The target is holo-[acyl-carrier-protein] synthase from Anaplasma.

Target sequence: MILGIGVDLVCTRRIQALIAKYGNKFTNRIFSEKEILDSLKYRDEYARARHFAKRFAAKEAYVKALGLGFGRGVEAKDISVHNDPYGQPMISLEGGALRNGHVKLSMSDDGDYAIAFVTLHT

Starting minibinder: MSLFELLAKNKPELDAAVADDDEETSKANIVEFLRENGVDDPSDEMVDFIYELAYIGSFGAIERAYRYKQANPDATYEEVLEWLRSQ

Predicted starting complex, target first:
């Protein structure tokens, strides 16, 4: 049973500009240690920004799917996007109320935009 | 554009503005953000509200505040914050 749904669209150029201006202060506030480590494989600045933009969109989509009552107290960096052994994107929540099997995530990008779609289910 | 619509539209910029641990630095960044977005002389009350809103939670708090204000158009900043903290 689907309990919630969320979608978010993020412009990669905006994320790139924030990384350029604020550096690690921005990325450390928003992204998990795992997401930051995973970003290190990208040598291209824009590709690294796209990596972060997709994950920003995923976190926003997750919070939207939780709705007003369930998103309380959830920090962005506690919502960690990673891949399962088959390469499928997954969300983990540090200290979280929901197990991985109850959250589904899909991400895509085209041009300067990244999109993420999240469903919560039993 | 209302203040809440501005904040909701610029979530990554707001998150970056308050990323510093130092309150004075974060509030200065909030003033800069507001000026860049057409609020040329933001009141101390507005800056304090935005700072407190960011502390309640970077994700979800803005959307909850926005929806609460839509349902309660006469709510003051303090009433919005009190509601958020009680949730």
């Amino acid at each position: 049973m689907i309990l919630g749904i969320g979608v978010d669209l993020v412009c990669t150029r905006r994320i790139q500009a924030l990384i350029a201006k604020y550096g690690n202060k921005f990325t450390n506030r928003i992204f998990s240690e795992k997401e930051i480590l995973d970003s290190l494989k990208y040598r291209d600045e824009y590709a690294r920004a796209r990596h972060f933009a997709k994950r920003f969109a995923a976190k926003e989509a997750y919070v939207k799917a939780l709705g007003l009552g369930f998103g309380r107290g959830v920090e962005a960096k506690d919502i960690s996007v990673h891949n399962d052994p088959y390469g499928q994107p997954m969300i983990s929540l540090e200290g979280g109320a929901l197990r991985n099997g109850h959250v589904k995530l899909s991400m895509s990008d085209d041009g300067d935009y990244a999109i993420a779609f999240v469903t919560l289910h039993t | 554009m209302s203040l809440f619509e501005l904040l909701a539209k610029n979530k990554p910029e707001l998150d970056a503005a308050v990323a510093d641990d130092d309150e004075e630095t974060s509030k200065a960044n909030i003033v800069e953000f507001l000026r860049e977005n057409g609020v040329d002389d933001p009141s101390d009350e507005m800056v304090d509200f935005i700072y407190e809103l960011a502390y309640i939670g970077s994700f979800g708090a803005i959307e909850r505040a926005y929806r609460y204000k839509q349902a309660n158009p006469d709510a003051t900043y303090e009433e919005v914050l009190e509601w958020l903290r009680s949730q």

Every structure and binding outcome here is a computed prediction, and none has been tested by experiment.

The first variant combines V18D and F59E. The binder's Val18 grazes target Arg29, while its Phe59 rests against target Phe56, Lys59, Glu60, Val63 and Ala76. When the pair is modeled, the complex is destabilized. Asp18 forms a salt bridge with Arg29, but Glu59 keeps only the Val63 packing and sits near the like-charged Glu60. Lost packing and repulsion may outweigh the new bridge, though the changes aren't tested separately.

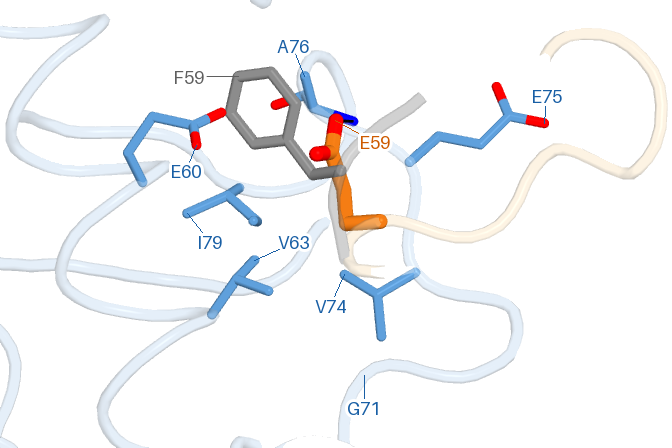
F59E near target Glu60, Val63 and Ala76, with the old side chain gray, the new one orange and target residues blue. Here and below, any dashes link polar atoms that lie close in one sampled model; the discussion ignores those that don't recur across predictions.

Next comes P12A in the binder's first helix, where the proline touches target Phe56. Compared with the running best, still the starting design, it produces looser predicted binding. Ala12 touches target Phe26 as well as Phe56, and binder Asp15 gains a salt bridge to target Arg29, so the contacts don't explain the loss.

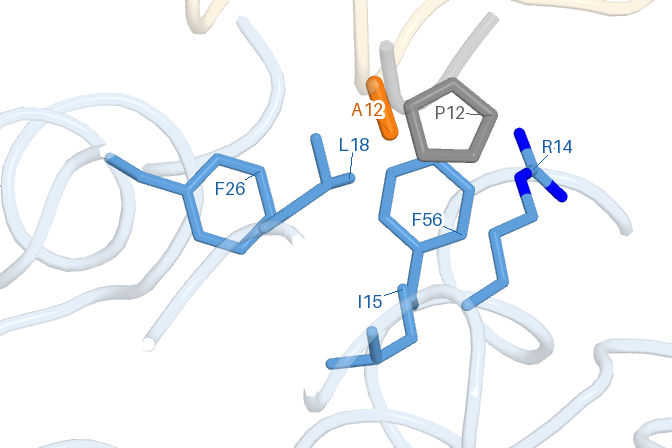
P12A beside target Phe26 and Phe56.

F59K and R64L replace the binder's ring beside target Val63 and an arginine lying against target Leu68. Predicted affinity holds about level, and neither change is kept. The binder shifts position: Lys59 meets target Glu60 and Lys64 and forms a salt bridge with target Asp8, while Leu64 still touches Leu68. New polar contacts may compensate for the missing ring.

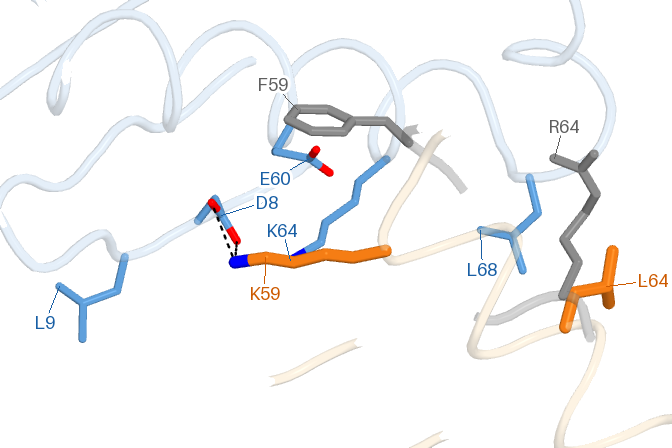
F59K and R64L near target Asp8, Glu60, Lys64 and Leu68, with the old binder laid onto the new pose.

A16I arrives with Q87E. Binder Ala16 nestles among target Leu18, Tyr22 and Phe26, and the binder's last residue, Gln87, touches target Arg72 and makes a backbone hydrogen bond to it. Modeling both changes gives a less stable complex. The binder can't be placed reliably, so its new contacts are unknown. Isoleucine may crowd the alanine's niche, but Q87E could also contribute.

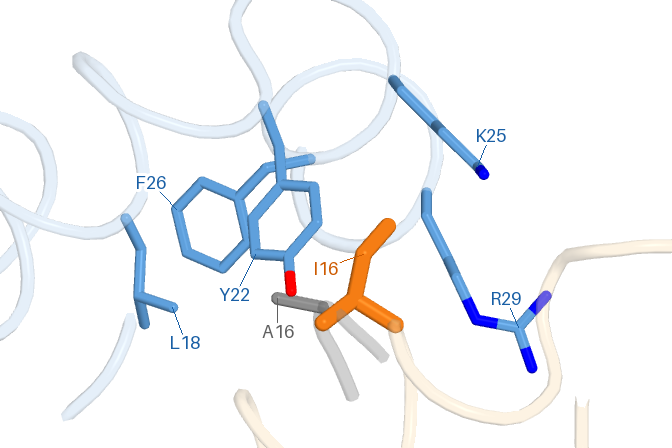
A16I among target Leu18, Tyr22 and Phe26.

A17W enlarges a first-helix alanine that only brushes target Tyr22. Against the running best, predicted binding is looser. Tryptophan makes hardly any contact either, so its bulk seems to buy nothing. Elsewhere, binder Asp15 gains a salt bridge to target Arg29, while binder Glu32 loses one to target Lys21.

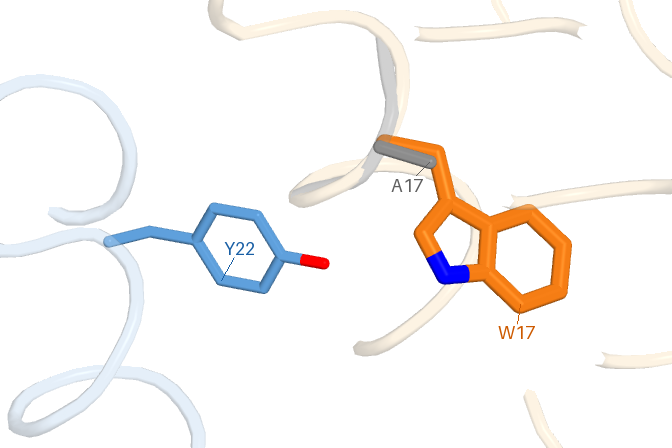
A17W next to target Tyr22.

A16V changes only the binder alanine facing target Leu18, Tyr22 and Phe26. Predicted affinity falls sharply, and no dependable binding arrangement emerges. Valine branches close to the backbone and suits helices less well than alanine, so it probably fits badly in this snug helical spot.

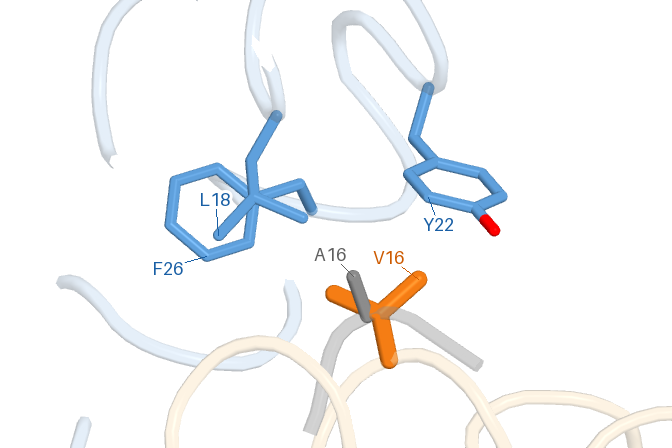
A16V facing target Leu18, Tyr22 and Phe26.

In the loop after the binder's first helix, D20W replaces an aspartate that forms a salt bridge with target Lys25. The modeled complex is destabilized. Trp20 lies against target Tyr22 and Lys25, but that packing apparently can't replace the charge pair.

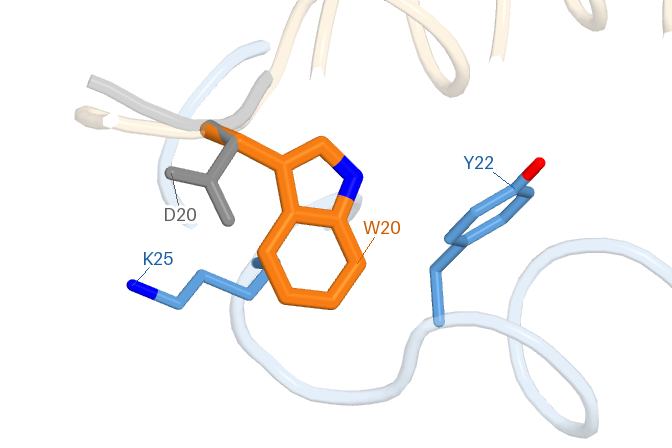
D20W beside target Tyr22 and Lys25.

Y55K replaces a tyrosine in the binder's third helix that has no consistent contact with the target. It produces tighter predicted binding, and this variant becomes the running best. The lysine finds no lasting partner either, leaving the gain unexplained by direct contacts.

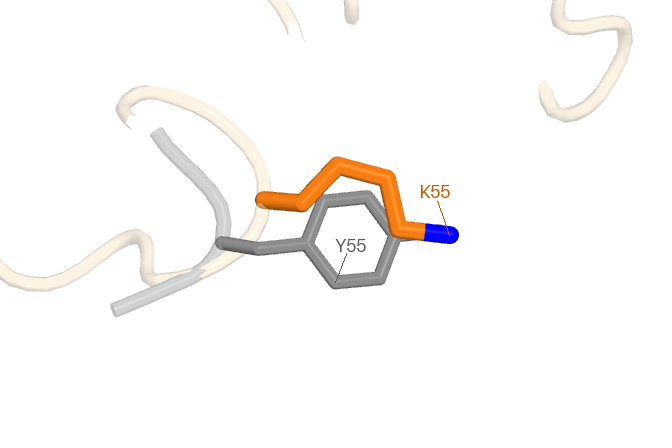
Y55K, with no target residue close enough to draw.

With Lys55 in place, the next variant pairs A19L with F59E. Binder Ala19 touches target Lys25 and Arg29, and binder Phe59 occupies the patch around target Glu60 and Val63. Computed affinity worsens. Leu19 adds contacts with target Tyr22 and Phe26, and Glu59 hydrogen-bonds to the backbone of target Val74 and Ala76. However, Glu59 again sits near Glu60, and contacts with target Leu18 and Lys21 are lost elsewhere. Repulsion is a plausible cause in both Glu59 variants, though neither isolates it.

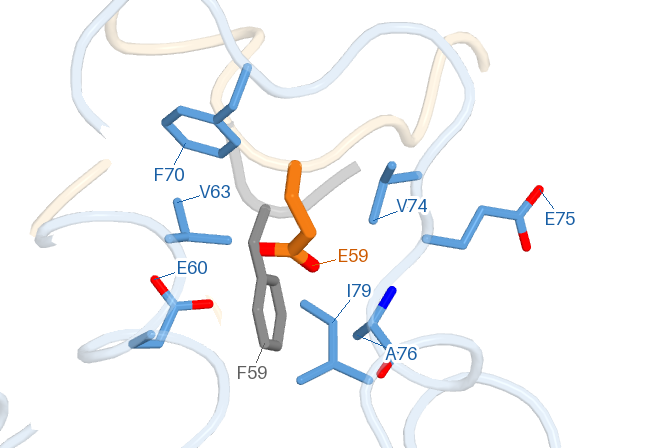
F59E near target Glu60, Val63, Val74 and Ala76.

A16Q puts a longer, polar side chain where the binder's alanine meets target Leu18, Tyr22 and Phe26. When it is modeled, the complex is strongly destabilized. Gln16 hydrogen-bonds to the backbone of target Lys25 but loses Leu18, and neighboring binder residues lose packing against target Ile15, Ile30 and Lys25. Together with the valine and isoleucine variants, this suggests the helix needs a small residue here to sit close.

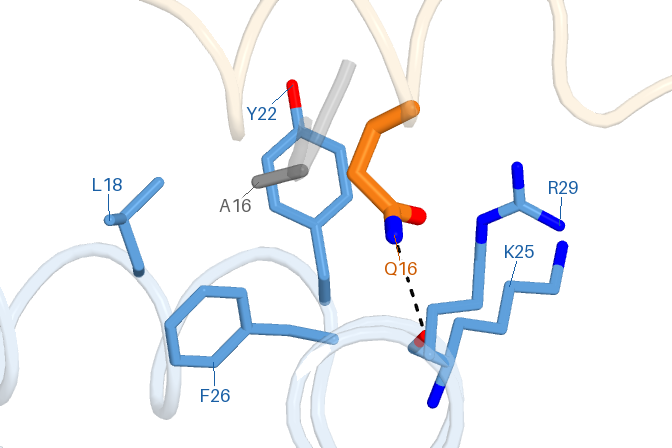
A16Q among target Leu18, Tyr22, Lys25 and Phe26.

F59Y adds a hydroxyl to the binder's ring near target Glu60, while Q70V changes a fourth-helix residue with no regular target contact. Predicted binding is about equivalent to the running best, which stays as it is. Tyr59 retains much of the packing and hydrogen-bonds to Glu60, while binder Lys11 stops packing against that residue. The site appears to tolerate either ring.

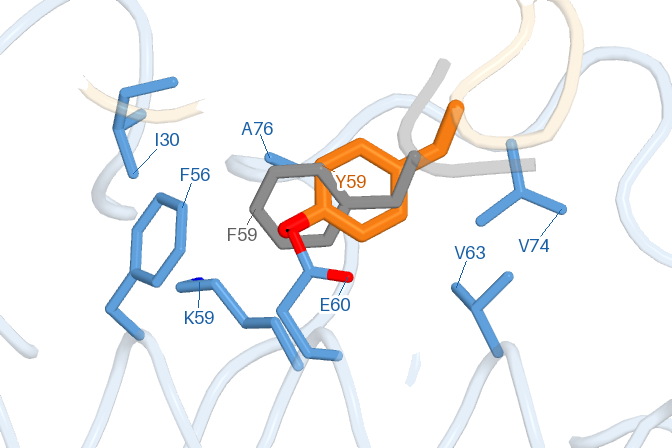
F59Y against target Lys59, Glu60, Val63 and Ala76.

P12A returns, now in the Lys55 design, where the binder's proline touches target Ile15 and Phe56. Predicted affinity is essentially maintained, and the change isn't adopted. Ala12 keeps Phe56 and gives up Ile15, suggesting that the latter contact matters little here.

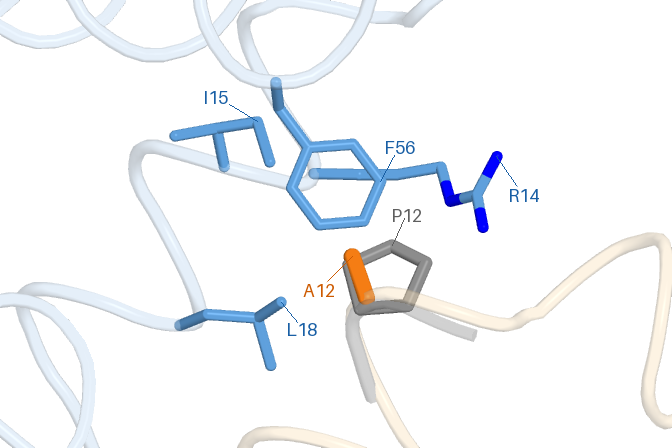
P12A near target Ile15 and Phe56.

P12W swaps the same proline, against target Ile15 and Phe56, for a much larger residue. The modeled complex becomes less stable. Trp12 reaches target Ile30, Phe56, Glu60 and Ala76, hydrogen-bonding to Glu60. Its neighbors rearrange, with binder Glu13 trading its salt bridge to target Arg14 for one to target Lys21. The bulky ring may disturb how the helix sits.

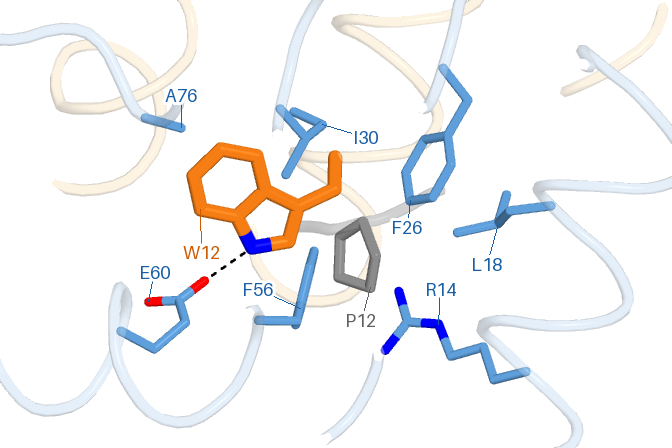
P12W among target Ile30, Phe56, Glu60 and Ala76.

D15Y replaces a first-helix aspartate that touches target Ile30 and makes a backbone hydrogen bond to target Arg29. Predicted binding tightens, so Tyr15 joins Lys55 in the running best. The tyrosine packs against target Ile30 and Phe56, a nonpolar surface that probably suits a ring better than a charge. It also removes an acid that approaches target Glu60 in some earlier variants.

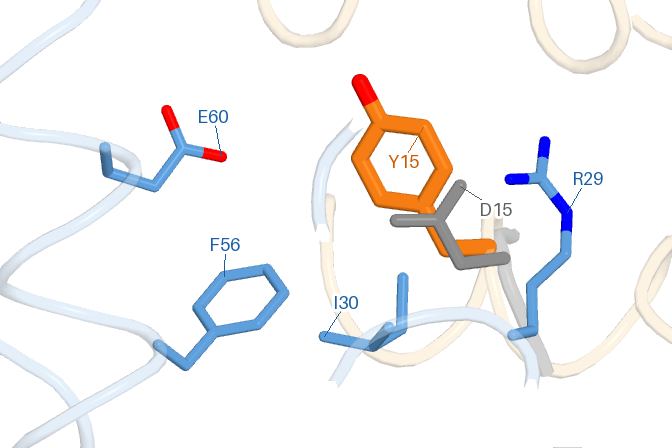
D15Y near target Arg29, Ile30, Phe56 and Glu60.

P12A now comes with I56G. Binder Pro12 still touches target Ile15 and Phe56, while Ile56, in the binder's third helix, has no persistent target contact. Predicted affinity improves, and both changes are carried forward. Ala12 keeps Phe56, Gly56 has no steady partner, and binder Asn10 gains a hydrogen bond to target Arg14. P12A alone didn't help earlier designs, so the gain could reflect Gly56, the new Tyr15 background or a combination.

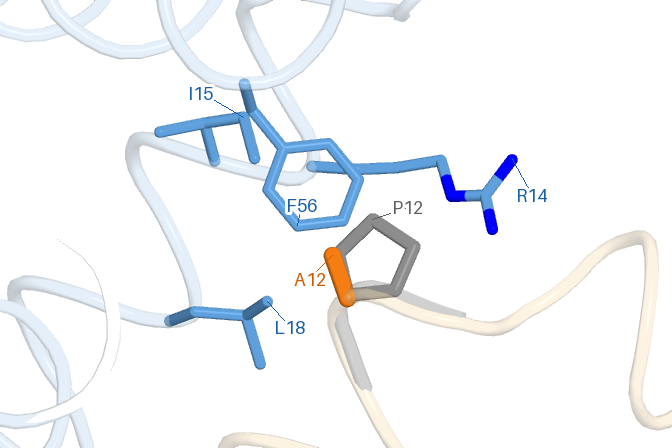
P12A beside target Arg14, Ile15 and Phe56.

A17W is tried on this updated binder, whose Ala17 still just skims target Tyr22. When it is modeled, the complex is greatly destabilized. Trp17 scarcely engages Tyr22, and although binder Ala12 picks up target Phe26, binder Ala16 loses target Leu18. As before, the tryptophan seems to unsettle other contacts while adding little of its own.

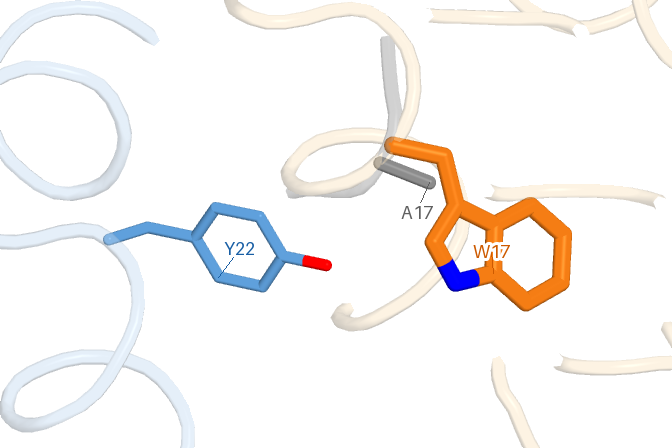
A17W alongside target Tyr22.

The best design overall carries P12A, D15Y, Y55K and I56G. It is predicted to bind far better than the starting design, with a confidently modeled interface.

Final sequence: MSLFELLAKNKAELYAAVADDDEETSKANIVEFLRENGVDDPSDEMVDFIYELAKGGSFGAIERAYRYKQANPDATYEEVLEWLRSQ

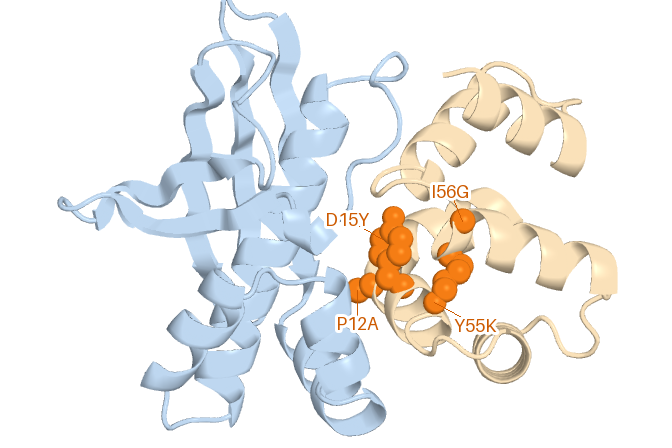
The final complex, with the target pale blue, the binder pale orange and side chains that differ from the start as orange spheres.

For this target, the predictions favor a first helix that lies close against a largely nonpolar surface. Binder position 16 does best as alanine, tucked against target Leu18, Tyr22 and Phe26, while position 15 prefers tyrosine to aspartate against target Ile30 and Phe56. Position 12 suits a compact residue, with the choice between proline and alanine depending on the rest of the design. An aromatic ring at binder position 59 covers the patch around target Val63 and Ala76, although a variant with lysine there does about as well in a shifted pose.

Around this core, the favored design keeps salt bridges from binder Lys11, Glu13, Asp20 and Glu32 to target Glu60, Arg14, Lys25 and Lys21, respectively. It also carries Lys55 and Gly56, although direct contacts don't explain the first and the second is never tested alone. The predictions argue against larger residues at binder position 16, tryptophan at 12, 17 or 20, and probably a negative charge at 59, next to the target's Glu60.